Changing a nanobody against acetyltransferase YpeA

The starting design was a 112-residue nanobody that sat on a patch of helix, strand and loop in acetyltransferase YpeA, using all three CDR loops and part of its framework. The structures here are models, and every effect on binding comes from a calculation, not an experiment.

Target: MNDSRIRAAGPEDLDAVLAFWKTAAEGTSISDDRPGVERLVTRDPGALILAEDGDELVGTVIAGFDGWRCHLYRLAVHPYHRRQGVGRALLAAAENRFVALGGRRADAMVLVRNETAQHAWRAAGYAAEEQWRRWVKPLA

Starting design: EVQLVESGGGLVQAGGSLRLSCVASGIIKSIKRAAWYRQPPGNERDWVATIRKGKAYYADSVKGRFTVSRDNAKNTLYLQMNSLEPEDTATYYCWDNDLEIWGQGTLVTVSS

The two are predicted to dock like this:
Amino acid sequence: MNDSRIRAAGPEDLDAVLAFWKTAAEGTSISDDRPGVERLVTRDPGALILAEDGDELVGTVIAGFDGWRCHLYRLAVHPYHRRQGVGRALLAAAENRFVALGGRRADAMVLVRNETAQHAWRAAGYAAEEQWRRWVKPLA
Amino acid sequence: EVQLVESGGGLVQAGGSLRLSCVASGIIKSIKRAAWYRQPPGNERDWVATIRKGKAYYADSVKGRFTVSRDNAKNTLYLQMNSLEPEDTATYYCWDNDLEIWGQGTLVTVSS
């Protein structure tokens, strides 16, 4: 992989992105509804980052900056393009964005049972923090 | 430093037309992927239209009434707005995806 193009997504890309996540994403259902993701990219046009090989979508990451904290979501790479540096390129783009916005630390949620992902995140310089648990409440 | 400058906003009666322009200063790169967004008074910013690789895309609310186009020789992005309605009242912003910059905005007011 030497020619994957990295760019920000706009609302016109979202059908392709949602379809891509059904194929390439792992874990629990990460299908957000179209309006939610559209709101993300409309409010923050740089947040959803794509990797393309030619015209083919081969990877995504959301580099979510809430004005204070830097959060990574939806890091996904097409199975046929895994282990070709696409994930690393996406993370580099997201991290560069966070630094440019004043971010000092990025985080991600990684499934406990997904050892392959955990190895990739460690190789990218991330470490698990075991003193925290995520507490959640459904909102109406 | 590259800046985007929008122009063409103003006051227009419902049913009228306006054409907005967006020009990149410091013309080092062509405008190839660019979009129009708008922010109605007191509301969140909404997507309006995108042009990318020669194709145009539109939000449902403006499809059929607005046309985005590009003049490569002038390095200018246009938004032709026809059949304007009061709900089109907003500040319109140009966004360049390759440069990841916003313009300053141009106000469009549509009176009933």

Numbering is sequential along each chain and follows no antibody scheme. The binder's Arg33, in CDR1, formed salt bridges with target Glu12 and Asp13. In CDR2, Thr50 and Tyr57 also met Glu12, while Arg52 and Lys53 paired with target Glu52 and Asp55, close to the target's positive Arg5 and Arg7. Trp95 of CDR3 and framework Trp102 rested on target Pro45, and other framework residues reached target Pro11, Thr42 and Arg43. Each step was compared with the baseline, the best design up to then.

Following R33K, Y57R and N97S, one change in each CDR, predicted binding was greatly reduced. The model could not place this variant reliably. Disturbing two partners of target Glu12 may have hurt, but the changes could not be judged separately.

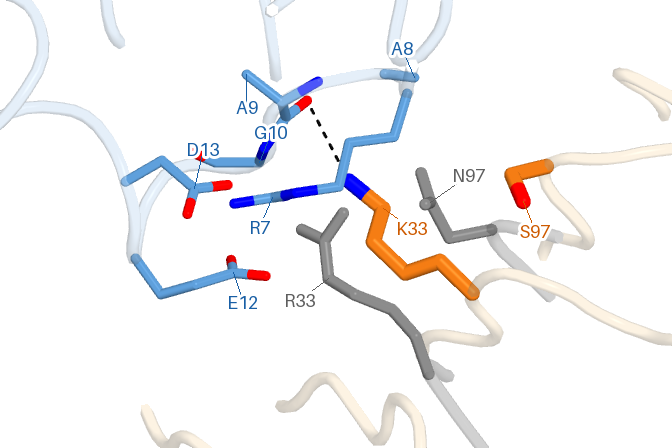
R33K and N97S by target Arg7, Ala8, Glu12 and Asp13, with old side chains gray, new ones orange and target residues blue. In every panel, a dashed line is a polar contact in that particular model; the description keeps to bonds found in a majority of the models.

With D98Y in CDR3, computed affinity fell. Asp98 had made no lasting contact and the variant had no dependable pose, so the contacts offered no explanation.

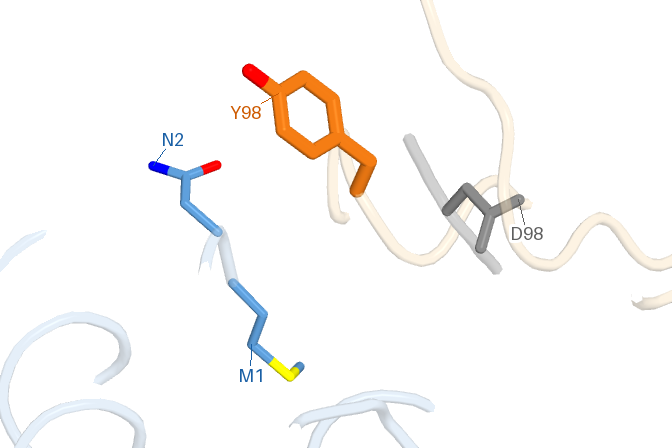
D98Y with target Met1 and Asn2.

The N97R variant was expected to bind far more weakly. Asn97 had only grazed target Ala8, and with arginine the placement became uncertain. An extra positive charge near target Arg7 was one possible cause.

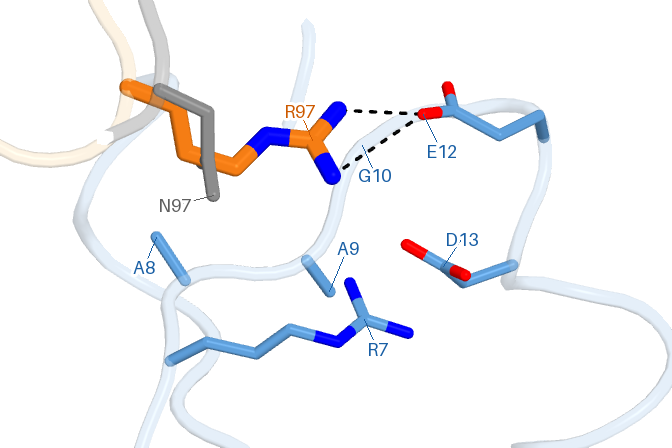
N97R with target Arg7, Ala8, Glu12 and Asp13.

After N97F, predicted binding was essentially unaltered. The ring lay against target Gly10, but that new contact brought no clear benefit, and the starting design remained the baseline.

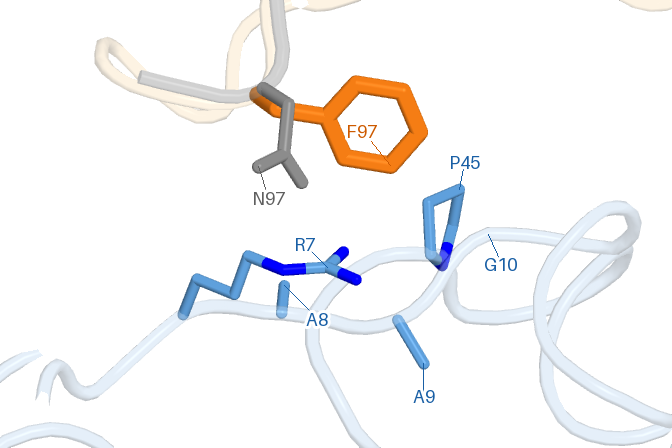
N97F with target Ala8, Gly10 and Pro45.

With N97S, modelled affinity rose, and the change was kept. Serine brushed target Ala8 just as asparagine had. Elsewhere, the binder's Arg33 lost a hydrogen bond to the Ala8 backbone, while its Arg52 and Lys53 no longer sat close to target Arg5. The gain may therefore have been indirect, through less repulsion between positive charges.

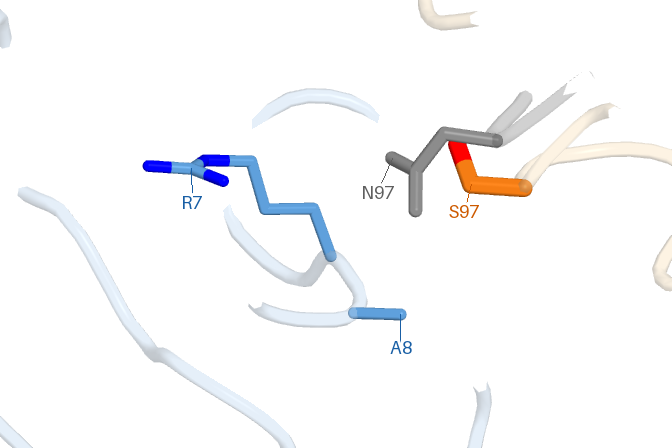
N97S with target Arg7 and Ala8.

The E100M variant, also in CDR3, was expected to bind more tightly, and it became the baseline. Glu100 had formed a salt bridge with target Arg97, whereas methionine lay against target Arg7, Ala8 and Ile49. A flexible, nonpolar chain probably suited this strand surface. The binder also shifted: Ser97 gained a backbone-to-backbone hydrogen bond with target Ala8, Trp95 reached the same alanine, and Arg52 paired with target Asp13. In exchange, Arg33 and Trp47 let go of target Glu12, and Tyr37 left target Thr42.

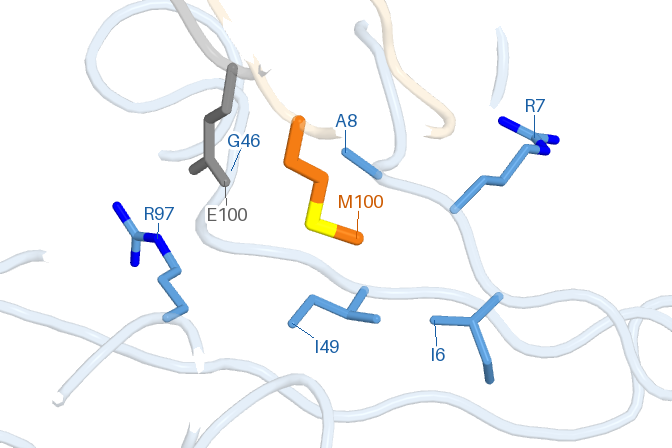
E100M with target Arg7, Ala8, Ile49 and Arg97.

Following Y57A in CDR2, predicted binding was reduced. The tyrosine had leaned on target Glu12, which alanine could scarcely reach, suggesting that this packing was useful.

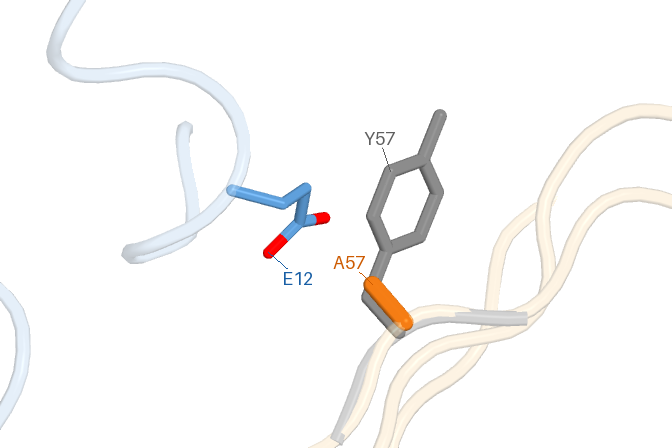
Y57A with target Glu12.

When Y57V, W95Y and S97G were made together, computed affinity fell sharply, and no trustworthy pose emerged. The old residues had covered target Glu12, Ala8, Pro45 and Gly46. Shrinking all three could have cost packing, and glycine may have loosened CDR3.

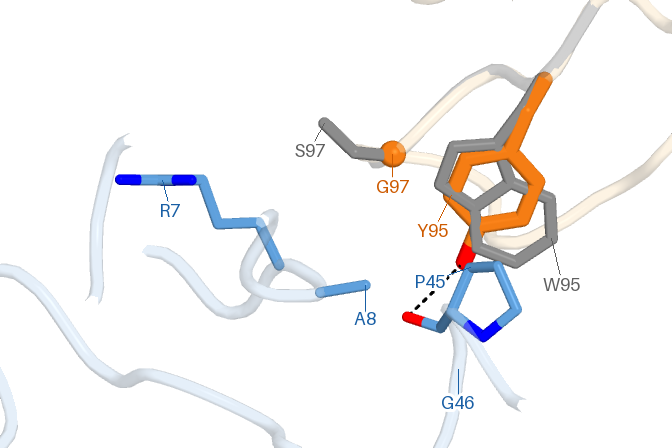
W95Y and S97G with target Ala8, Pro45 and Gly46.

A variant with R52F, W95T and S97Y was expected to bind much more weakly. It removed the charge that paired with target Asp13 and the large ring on target Pro45, and added bulk beside target Ala8. Without a reliable placement, the new contacts could not be read.

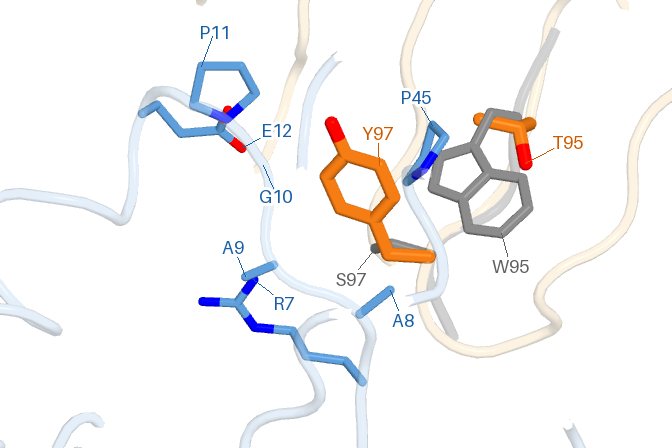
S97Y and W95T, laid onto the earlier design's pose, with target Ala8, Pro11 and Pro45.

After W95I alone, predicted binding was greatly reduced. Tryptophan had spanned target Ala8, Pro45 and Gly46, but isoleucine held only Pro45. The binder moved, regaining contacts with target Thr42, Glu12 and Glu52 but losing others, including Ser97's backbone hydrogen bond. The broad, flat indole ring seemed to help set the whole pose.

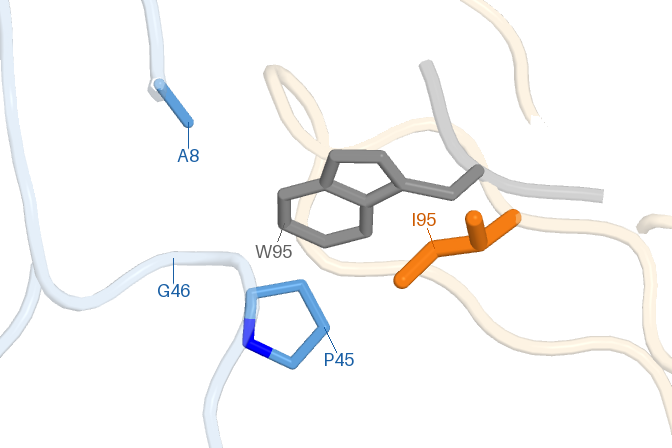
W95I with target Ala8, Pro45 and Gly46.

With R33E, R52H and Y57N, modelled affinity dropped steeply. In the baseline, Arg33 had lain along target Arg5 and Arg7 and paired with target Glu52, while glutamate hardly touched those arginines. The binder's His52 and Asn57 both met target Glu12, but the salt bridge to target Asp13 and Thr50's hydrogen bond were gone. A new pairing of binder Asp98 with target Arg5 evidently did not compensate.

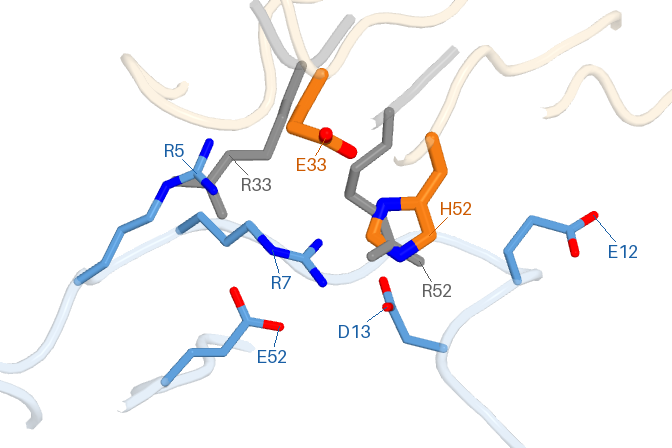
R33E and R52H with target Arg5, Arg7, Glu12, Asp13 and Glu52.

The M100L variant was expected to bind far more weakly. Leucine kept target Ala8 but lost Arg7 and Ile49, and the binder's Trp95 came off Ala8. Being hydrophobic was apparently not enough here, where methionine's longer, unbranched chain could reach further.

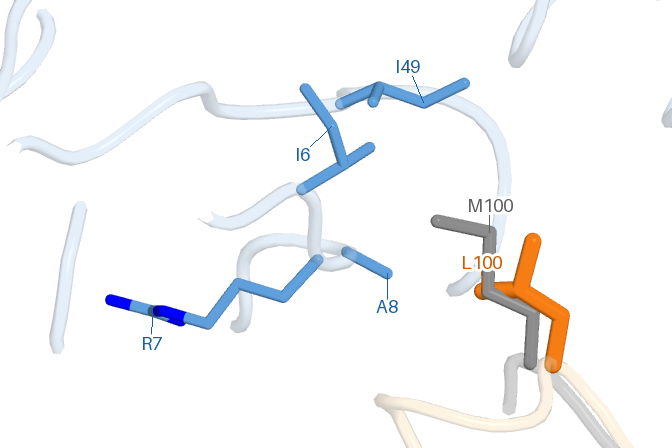
M100L with target Arg7, Ala8 and Ile49.

Following Y57L, S97I and D98E, predicted binding was about the same, and the baseline stood. Leucine still covered target Glu12. Isoleucine touched target Arg7 and kept the hydrogen bond to Ala8, which uses only backbone atoms. Glu98, longer than aspartate, formed a salt bridge with target Arg5. The changes may each have been neutral, or gains and losses may have cancelled.

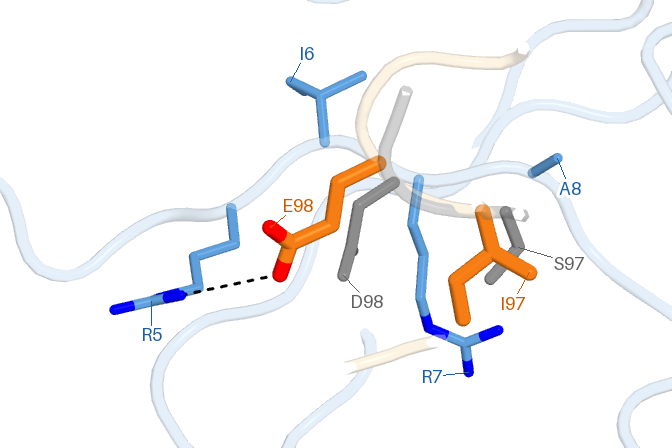
S97I and D98E with target Arg5, Ile6, Arg7 and Ala8.

With Y57G, computed affinity fell a long way. Glycine lost the contact with target Glu12 and may also have made CDR2 floppier. Together with the alanine result, this argued for a substantial side chain at this position.

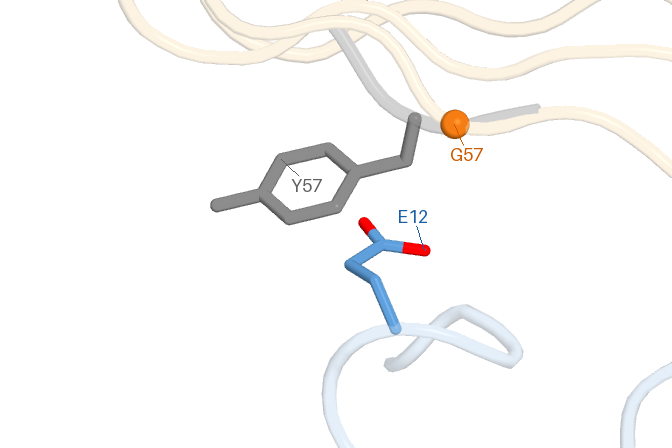
Y57G with target Glu12.

The G54T variant was expected to bind about as tightly as the baseline, and it was not kept. Neither residue at this CDR2 position made a consistent contact with the target.

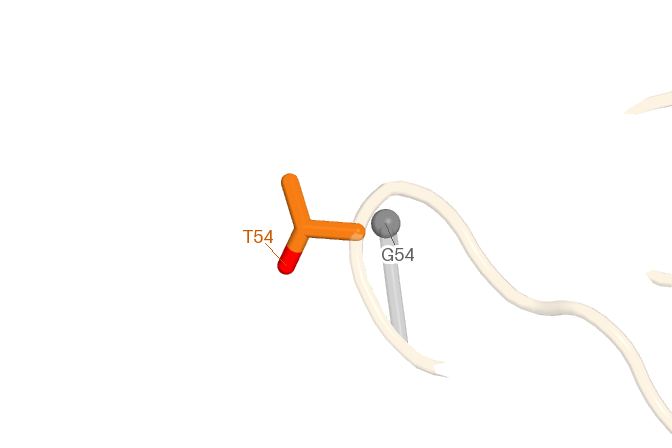
G54T, with no target residue near enough to draw.

After T50P, predicted binding was much reduced. Proline still touched target Glu12 but, having neither a hydroxyl nor a backbone NH, could not donate threonine's hydrogen bond. The framework gained contacts with target Glu38 and Thr42, while the binder's Arg52 and Trp95 stopped packing against target Arg7 and Ala8, respectively. Both the missing bond and proline's rigid backbone could have contributed.

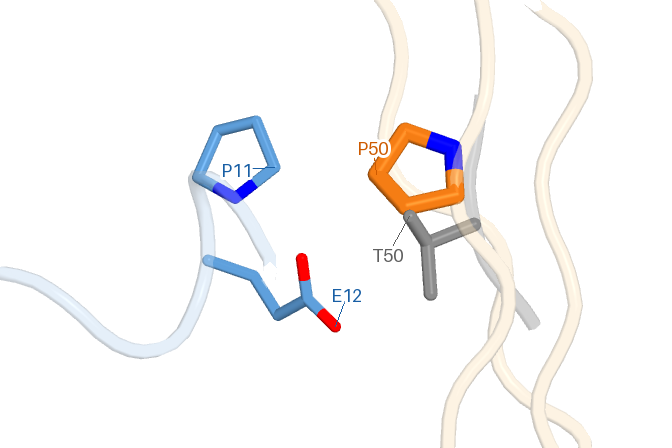
T50P with target Pro11 and Glu12.

With K32I, R52G and D98Y, modelled affinity rose greatly, and all three were carried forward. Asp98 had only skimmed target Ile6 and Arg7, whereas tyrosine lay along the strand from Arg5 to Arg7, a plausible fit because aromatic rings pack well against arginine. Gly52 made no steady contact, giving up the salt bridge to target Asp13 but removing a positive charge beside Arg7. The binder's Arg33 now paired with both target Glu12 and Asp13, and Ile32 in CDR1 just brushed target Arg5. Lys53 lost its salt bridge to target Asp55, and Ser97 its packing on Ala8. No single change could take the credit, especially as D98Y alone had hurt the starting design. Its effect seemed to depend on the residues around it.

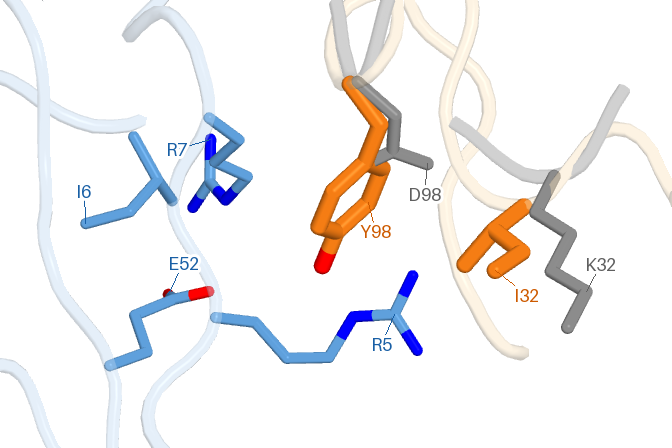
D98Y and K32I with target Arg5, Ile6, Arg7 and Glu52.

A variant with R33Y, T50N and S97Q was expected to bind more weakly than this new baseline. Tyr33 stayed against target Arg7 but could not form the salt bridges to Glu12 and Asp13, and Asn50 touched target Pro11 instead of bonding to Glu12. Gln97 and framework Tyr37 added hydrogen bonds to the target's backbone, which apparently did not make up for releasing the acidic pair.

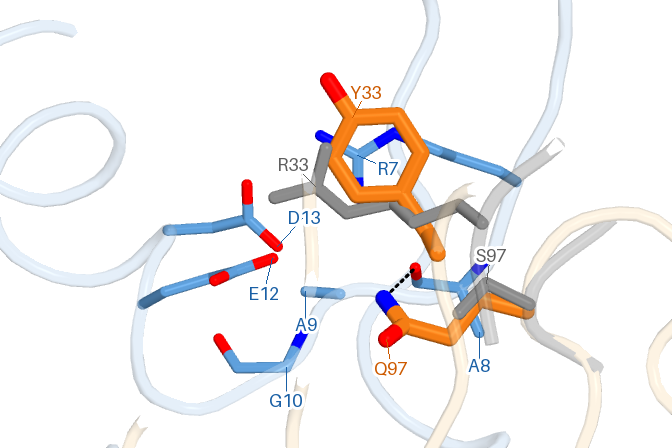
S97Q and R33Y with target Arg7, Ala8, Glu12 and Asp13.

The best design overall carried K32I, R52G, N97S, D98Y and E100M. It had a confidently modelled interface and was predicted to bind far better than the start.

Final design: EVQLVESGGGLVQAGGSLRLSCVASGIIKSIIRAAWYRQPPGNERDWVATIGKGKAYYADSVKGRFTVSRDNAKNTLYLQMNSLEPEDTATYYCWDSYLMIWGQGTLVTVSS

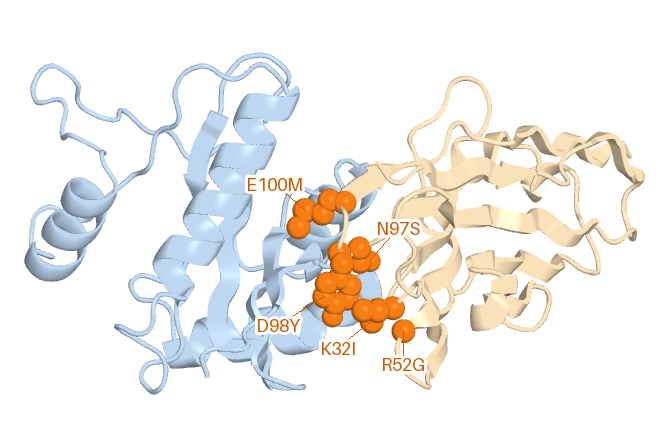
The final complex, with the target pale blue, the binder pale orange and side chains that differ from the start as orange spheres.

For this target, the predictions favored a CDR3 that covers the strand from Arg5 to Ala8 and its neighbours. That meant a broad tryptophan at binder position 95 over target Pro45, a flexible methionine at 100 reaching target Ile49 and, alongside Ile32 and Gly52, a tyrosine at 98. Serine was the best single change at 97, though other side chains could keep its backbone hydrogen bond. The target's acidic Glu12 and Asp13 were best served by arginine at 33, a hydrogen-bonding threonine at 50 and a sizeable side chain at 57, with the framework supporting them at target Pro11, Arg43 and Pro45.

The predictions went against shrinking Trp95, swapping Met100 for leucine, cutting Tyr57 down to alanine or glycine, and placing proline at 50 or arginine at 97. They also suggested limiting positive charge near target Arg5 and Arg7, while keeping the arginine that paired with both acids.